Mutating a minibinder against the toxin RelE

The target is the addiction module toxin RelE from the Patescibacteria group.

Target sequence: MQYVFKGNSVKEFSKLHKKAQSQIKQKLDFYMSAQSPLDFAEHLTDFELGEYRFRIGDYRVAFDVENNTVKILKVGHRKDVYK

Starting binder sequence: SELDRKIDKFANVLRKMIPVASDPNVDKEEIERLVRIGINNLANMVLDFAKSVGSKAVVEIIISRLREKFEKEGNPLGLSFVDRLYEVVLKKMQ

In silico complex, binder last:
Amino acid sequence: MQYVFKGNSVKEFSKLHKKAQSQIKQKLDFYMSAQSPLDFAEHLTDFELGEYRFRIGDYRVAFDVENNTVKILKVGHRKDVYK
Amino acid sequence: SELDRKIDKFANVLRKMIPVASDPNVDKEEIERLVRIGINNLANMVLDFAKSVGSKAVVEIIISRLREKFEKEGNPLGLSFVDRLYEVVLKKMQ
């Protein structure tokens, strides 16, 4: 399974410190190597920015799944995304 | 061969798990959760391959080859993951 950054998430990701970018990519690469990457995710019912979310340390990665591809819609620190 | 390619794929999954499990900024309970999910997923991949080739015995070959790779690399965390993988695979085969 592959992942792509879409829309504003490209800019959001690029604004993160290099260590945070590396941590997020490391976890995403691991999750996408699994048979079922969604086993690592939370299903969102009340969050408008996506169907699913990965929690990566203090960061949150919201996404939809379309055509066997994780489409990342929002990336940020939990303080920014949660609030 | 197909077996060699699958063993390389399985080894690469384990290699990606090592830095995740070694991250000092993540608490031990979260690391264990991620490792458990990762090992369970990899066990299913191994069993799906064993089913596709019609051989339960291929599991022993896969595990032996994975241990050999991580022994040569001098990677004790990788070896412990291979042992956990084997335990989960055996449990699923019961």
């Amino acid at each position: 399974m592959q992942y792509v950054f879409k829309g504003n998430s490209v800019k959001e990701f690029s604004k993160l410190h290099k260590k945070a970018q590396s941590q997020i990519k490391q976890k995403l690469d691991f999750y996408m190597s699994a048979q079922s990457p969604l086993d690592f995710a939370e299903h969102l019912t009340d969050f408008e920015l996506g169907e699913y979310r990965f929690r990566i340390g203090d960061y949150r990665v919201a996404f939809d799944v379309e055509n066997n591809t994780v489409k990342i819609l929002k990336v940020g620190h939990r303080k920014d995304v949660y609030k | 061969s197909e077996l060699d390619r699958k063993i390389d794929k399985f080894a690469n999954v384990l290699r990606k798990m090592i830095p995740v499990a070694s991250d000092p900024n993540v608490d031990k309970e979260e690391i264990e959760r991620l490792v458990r999910i990762g090992i369970n997923n990899l066990a299913n991949m191994v069993l799906d391959f064993a089913k596709s080739v019609g051989s339960k015995a291929v599991v022993e070959i896969i595990i032996s080859r994975l241990r050999e790779k991580f022994e040569k690399e001098g990677n004790p965390l990788g070896l412990s993951f291979v042992d956990r993988l084997y335990e989960v695979v055996l449990k699923k085969m019961q």

All structures and effects on binding described here are predicted by computation, and none has been measured in a laboratory.

The first step, with the starting binder as the reference, is I61V, and it is predicted to be harmless, though no improvement. Position 61 lies in the binder's third helix, where neither isoleucine nor the smaller valine keeps up any contact with the target. The reference stays as it is.

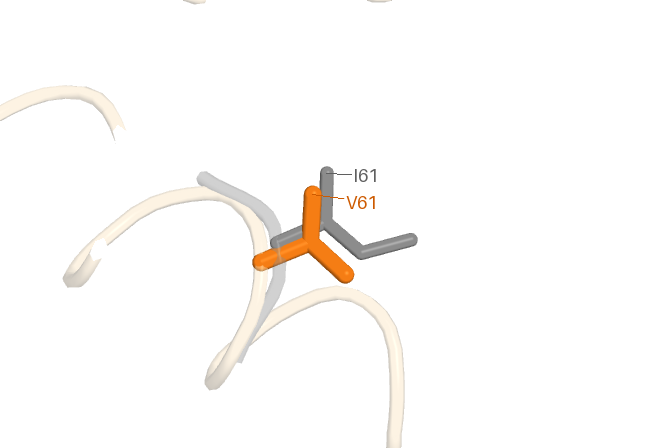
I61V is shown with the old side chain in gray and the new one in orange, and no target residue, which would be blue, is near enough to be drawn. Dashes in these pictures mark polar contacts in a single prediction; the discussion ignores those that don't recur across predictions.

Next come K16A in the first helix and E30S in the second, a pair predicted to be very harmful. In the reference, K16 rests against the target's D29 and F30, while E30 only grazes the target's R55. The mutant cannot be placed on the target with confidence. Alanine may give up useful packing from lysine's long carbon chain, but the effects of the two mutations cannot be separated.

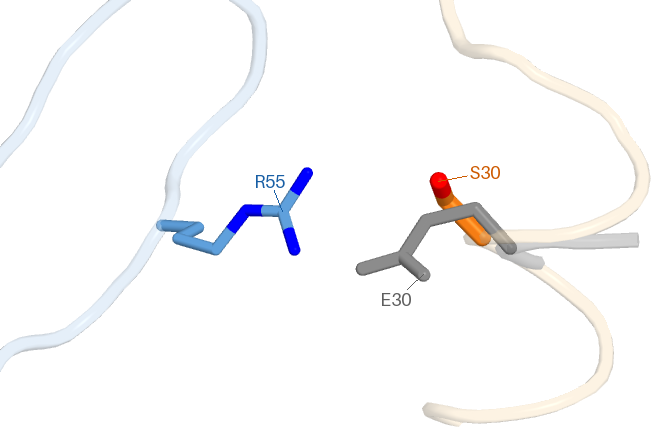
E30S is shown near the target's R55, with the mutant overlaid on the reference pose.

M17A, in the first helix, is predicted to do great harm by itself. The methionine lies against the target's F30, and with alanine there is no reliable bound model. A flexible, nonpolar methionine fits well against an aromatic ring, and a methyl group is probably too short to take its place.

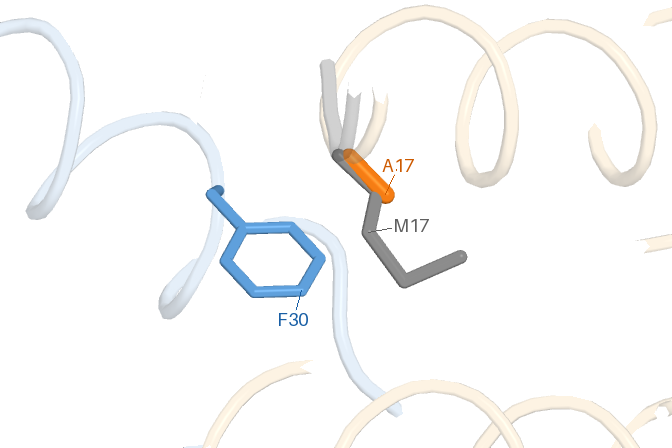
M17A is shown beside the target's F30.

Combining L34Y and N41T in the second helix is predicted to be strongly harmful. L34 nestles among the target's K27, Y31 and F40. N41 touches the target's A34 and forms hydrogen bonds with its D39 and the backbone of its Q35 and S36. No convincing complex emerges for the mutant. Tyrosine could crowd the leucine's site, threonine could fail to reach the asparagine's partners, or both.

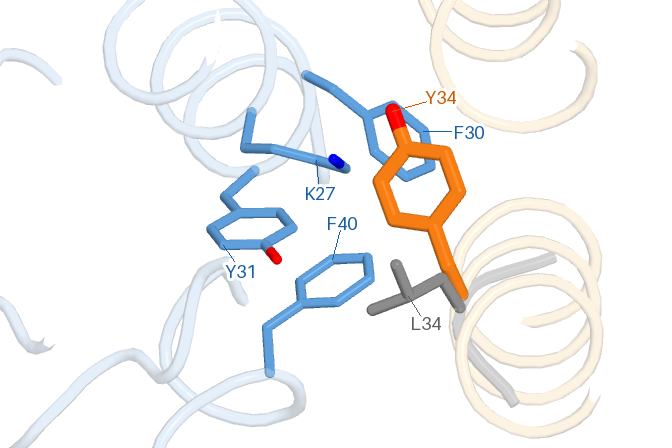
L34Y is overlaid on the reference pose among the target's K27, F30, Y31 and F40.

For I37T, also in the second helix, the prediction is very harmful. Isoleucine packs against the target's D39 and F40, whereas the threonine mutant has no dependable placement. Both side chains branch close to the backbone, so the likely loss is isoleucine's extra reach and nonpolar surface next to the phenylalanine.

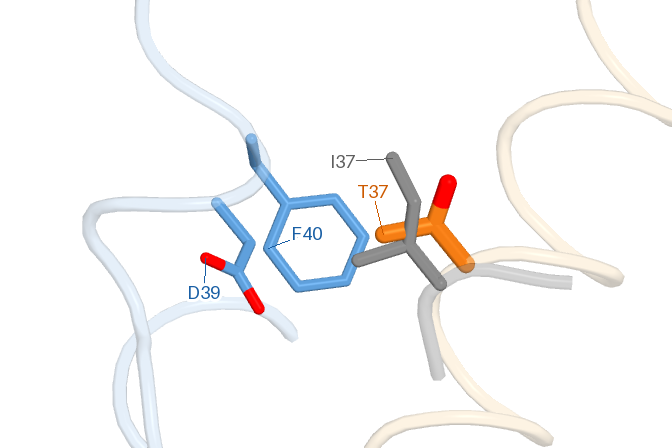
I37T is shown with the target's D39 and F40.

The next step pairs P19K in the first helix with R33E in the second, and is predicted to be highly harmful. P19 sits against the target's Q26, and R33 just brushes the target's F40. Replacing proline changes both shape and backbone freedom, while R33E reverses a charge. With the mutant's binding position uncertain, the contacts do not reveal which matters more.

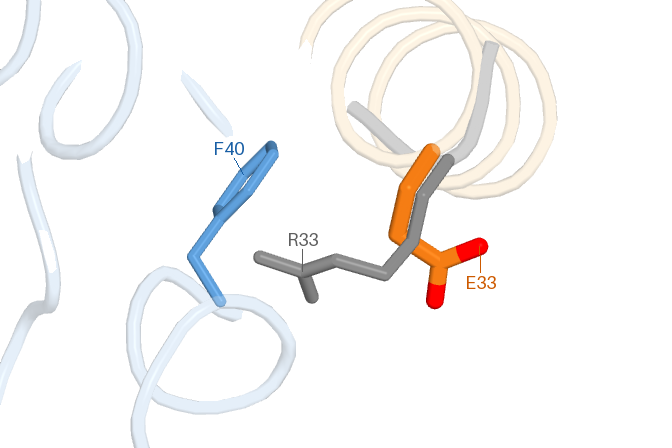
R33E is overlaid on the reference pose next to the target's F40.

N41K is predicted to be severely harmful. A lysine might seem a natural partner for the target's acidic D39, but no trustworthy complex results. Asparagine's short amide bonds to that aspartate and to the adjoining target backbone, and lysine is probably too long for such close quarters.

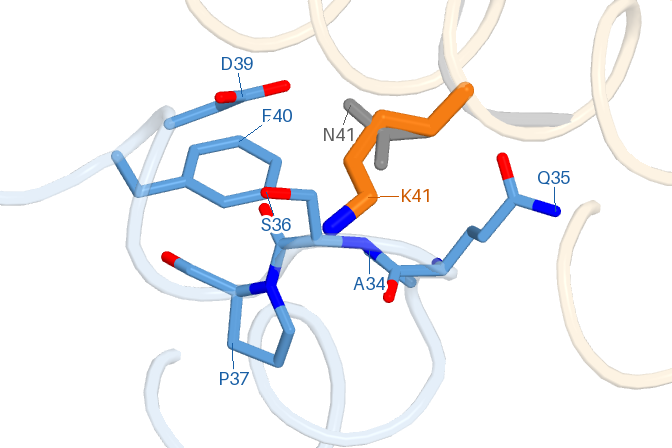
N41K is overlaid on the reference pose near the target's A34, Q35, S36 and D39.

At the same position, N41D is predicted to be harmful. Aspartate has nearly the shape of asparagine, keeps the hydrogen bonds to the target backbone at Q35 and S36, and packs against the target's A34 and Q35. However, it puts a negative charge beside the target's D39 where there was a hydrogen bond, and repulsion is a plausible cause of the setback. Elsewhere, binder M45 gains contact with target A34, and binder P19 loses contact with target Q26.

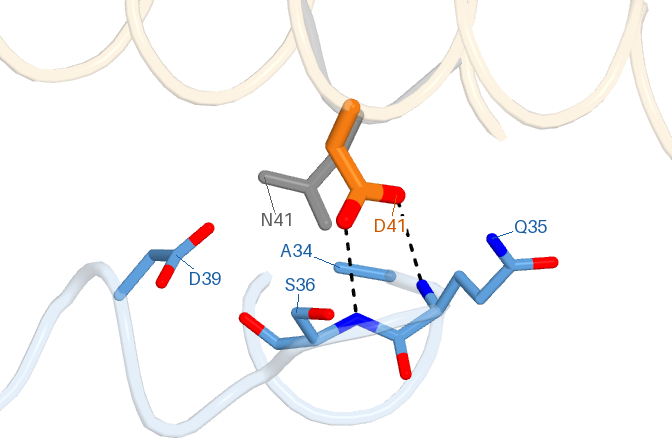
N41D is shown with the target's A34, Q35, S36 and D39.

Tried alone, L34F is predicted to be very harmful. Leucine's fit among the target's K27, Y31 and F40 gives way to a complex too uncertain to interpret. Phenylalanine is also hydrophobic, so the trouble is probably its larger, rigid ring. That reading agrees with the earlier pair containing L34Y, and it suggests that aromatic neighbors do not always leave room for another ring.

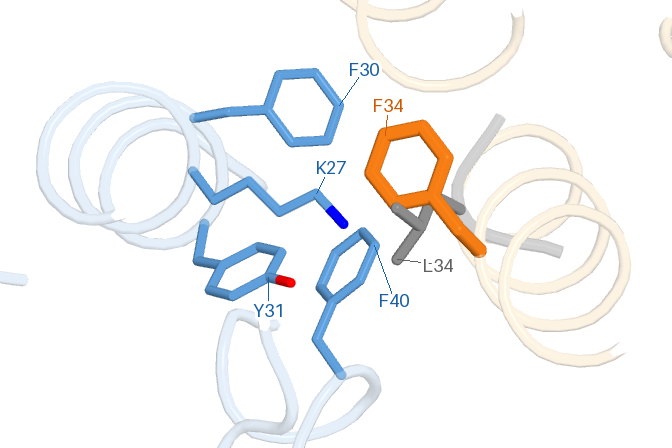
L34F is shown among the target's K27, F30, Y31 and F40.

V13A in the first helix and D48S in the second are together predicted to be strongly harmful. V13 leans on the target's S33, and D48 forms a hydrogen bond with the target's Q35. Each mutation shortens a side chain and may pull it out of reach, but the mutant has no credible bound structure in which to check. The starting binder is still the reference.

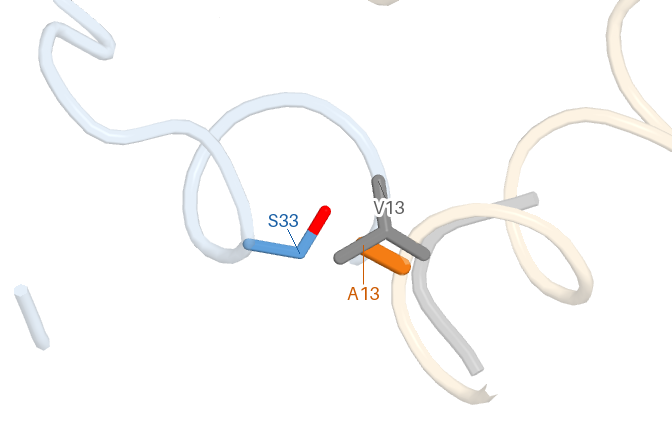
V13A is shown beside the target's S33.

The following step joins V26E, in the loop between the first two helices, with N41S, and is predicted to be helpful. V26 hardly meets the target's K27, whereas glutamate lies along that lysine, forms a salt bridge with it and hydrogen bonds to the target backbone at G57. Binder D23 also gains a hydrogen bond to target Q23. Of the asparagine's contacts, S41 keeps only the bond to the backbone of target Q35. The richer loop contacts may outweigh those losses, or the small serine may have merits of its own, as neither mutation is tested alone. Both are carried into the new reference.

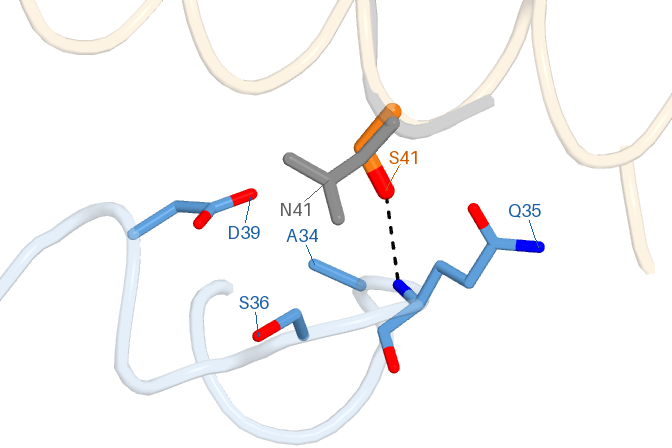
N41S is shown with the target's A34, Q35, S36 and D39.

Against this reference, M17Q with V20T is predicted to be very harmful. Both original residues reach from the first helix to the target's F30, and V20 also touches the target's K27. The replacements are similar in size but polar, and the mutant finds no well-defined place on the target. This suggests that F30 needs a nonpolar covering, although the share of each mutation is unknown.

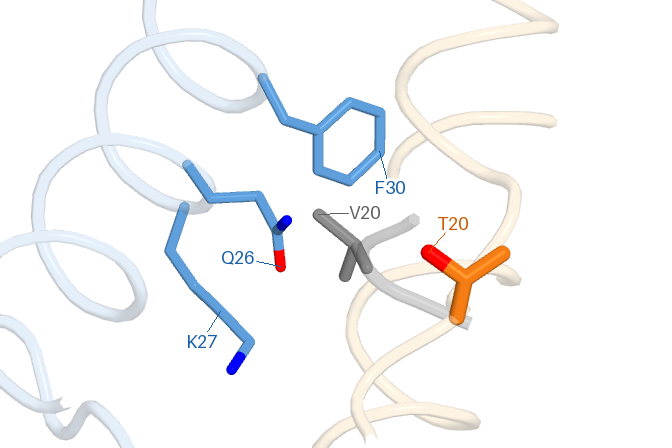
V20T is overlaid on the reference pose near the target's Q26, K27 and F30.

K16L is predicted to be helpful. Leucine packs against the same target residues as lysine, D29 and F30, so no new partner explains the gain. The lysine was serving as a packing residue, with no salt bridge to the aspartate, and a fully nonpolar side chain may do that job better beside an aromatic ring. The reference now includes L16.

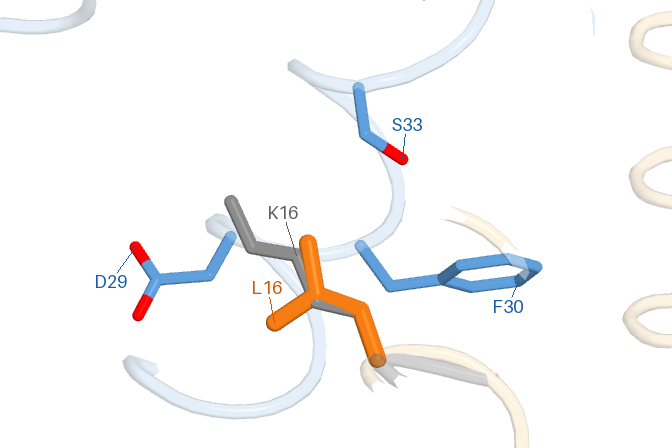
K16L is shown with the target's D29, F30 and S33.

In the binder's loop, D23N is predicted to be harmful. Aspartate makes a salt bridge with the target's K27 and a hydrogen bond with its Q23, while asparagine retains only a glancing contact with that glutamine. Binder E26 also loses its bond to the backbone of target G57. Since size scarcely changes, the negative charge appears to be what helps seat this loop, and D23 stays.

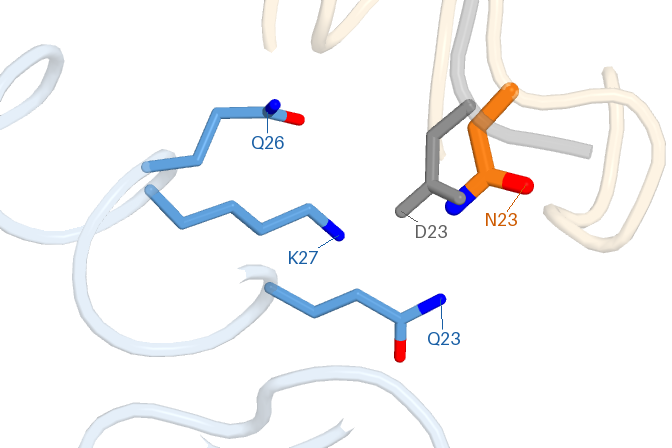
D23N is shown near the target's Q23, Q26 and K27.

Making L16T and V20Y together is predicted to be highly harmful. In the reference, L16 covers the target's D29 and F30, and V20 its K27 and F30. How the mutant would sit is unresolved. Threonine may offer too little nonpolar surface and tyrosine too much bulk, but either could account for the result.

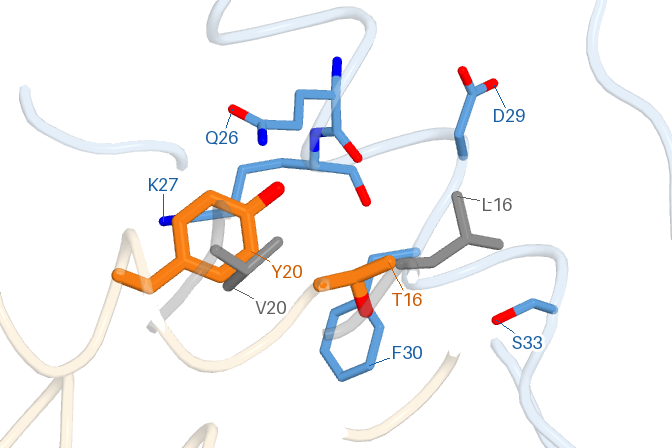
V20Y and L16T are shown with the target's Q26, K27, D29, F30 and S33.

S22Q, at the end of the first helix, is predicted to be helpful. Neither serine nor glutamine has a lasting contact with the target, although binder R33 gains a hydrogen bond to the backbone of target F40. The effect may be indirect, since the contacts at position 22 do not explain it. Q22 is carried into the reference.

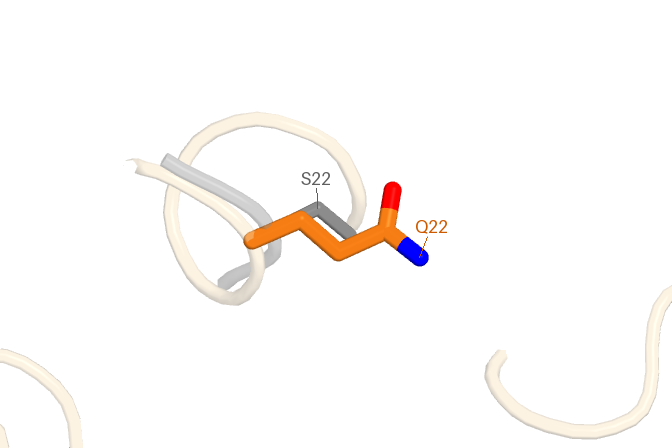
S22Q is shown with no target residue near enough to be drawn.

Back in the second helix, S41T is predicted to be harmful. Serine's hydrogen bond to the backbone of target Q35 disappears, and threonine instead presses against the target's A34 and Q35. Its extra methyl group may keep the hydroxyl from lining up with the backbone, and the added packing apparently does not compensate. The reference keeps S41.

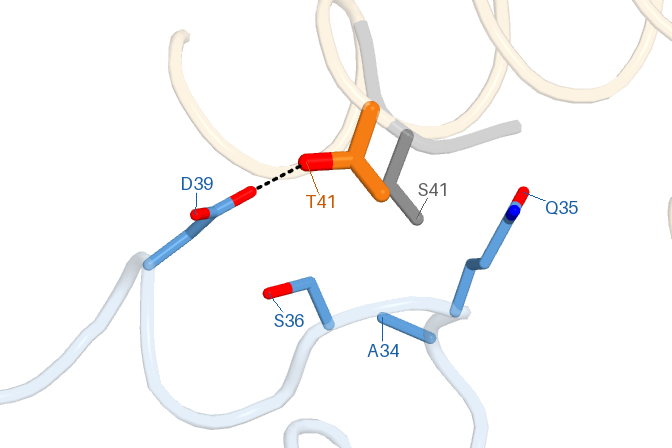
S41T is shown with the target's A34, Q35, S36 and D39.

V20D is predicted to be very harmful. Aspartate trades valine's packing against the target's K27 and F30 for a salt bridge with that lysine, and the binder shifts. Binder L16 leaves target D29 and F30 for Q26, binder V13 moves from target S33 to F30, and binder D23 ends up near the like charge of target D58. The new salt bridge seems a poor exchange for the nonpolar fit, and V20 is retained.

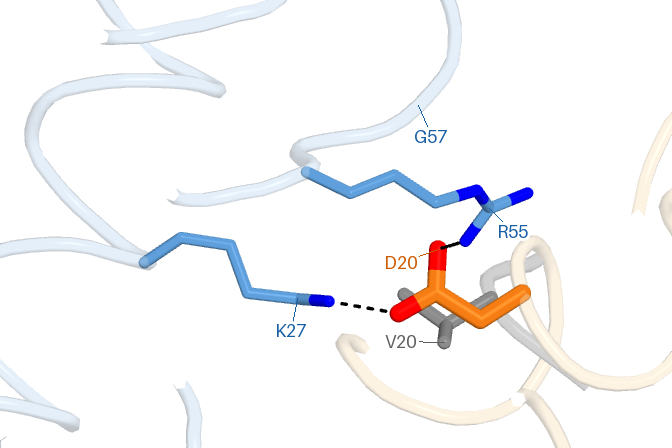
V20D is shown near the target's K27, R55 and G57, with the reference binder overlaid on the new pose.

The best design overall carries K16L, S22Q, V26E and N41S. It is predicted to be far better than the starting binder, and its interface is modelled with confidence.

Final binder sequence: SELDRKIDKFANVLRLMIPVAQDPNEDKEEIERLVRIGINSLANMVLDFAKSVGSKAVVEIIISRLREKFEKEGNPLGLSFVDRLYEVVLKKMQ

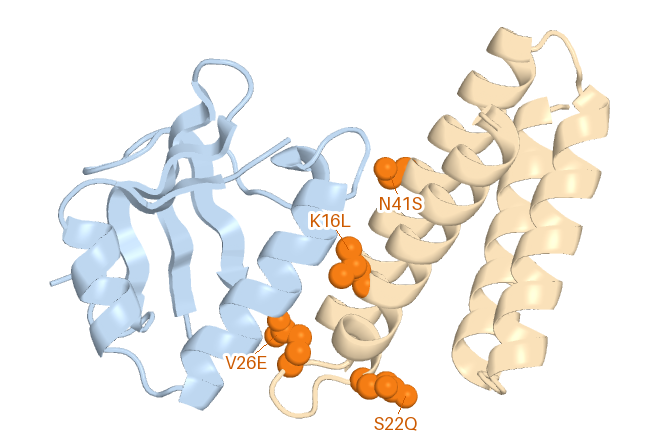
The whole final complex is shown with the target in pale blue, the binder in pale orange and the side chains that differ from the start as orange spheres.

For this target, the predictions favor nonpolar, nonaromatic side chains against its aromatic residues. Binder L16, M17 and V20 surround target F30, while binder L34 and I37 cover target F40, with the leucine also reaching target Y31. Leucine is preferred to lysine at position 16. Binder V13, P19, R33, M45 and D48 add further contacts, as does the backbone of N25, but their individual worth is untested.

Around that core, the predictions favor an acidic binder loop facing target K27, with aspartate at 23 and, on the evidence of a paired mutation, glutamate at 26. Binder position 41 is best served by a compact, neutral side chain that keeps a hydrogen bond to the target backbone at Q35, as serine and asparagine do. Glutamine is favored at binder position 22, for no evident reason at the interface.

The binder changes that the predictions discourage are trimming M17 to alanine, placing a ring at 34, making 37 smaller and polar, putting an acid at 20, removing the charge at 23, and using a charged residue or threonine at 41.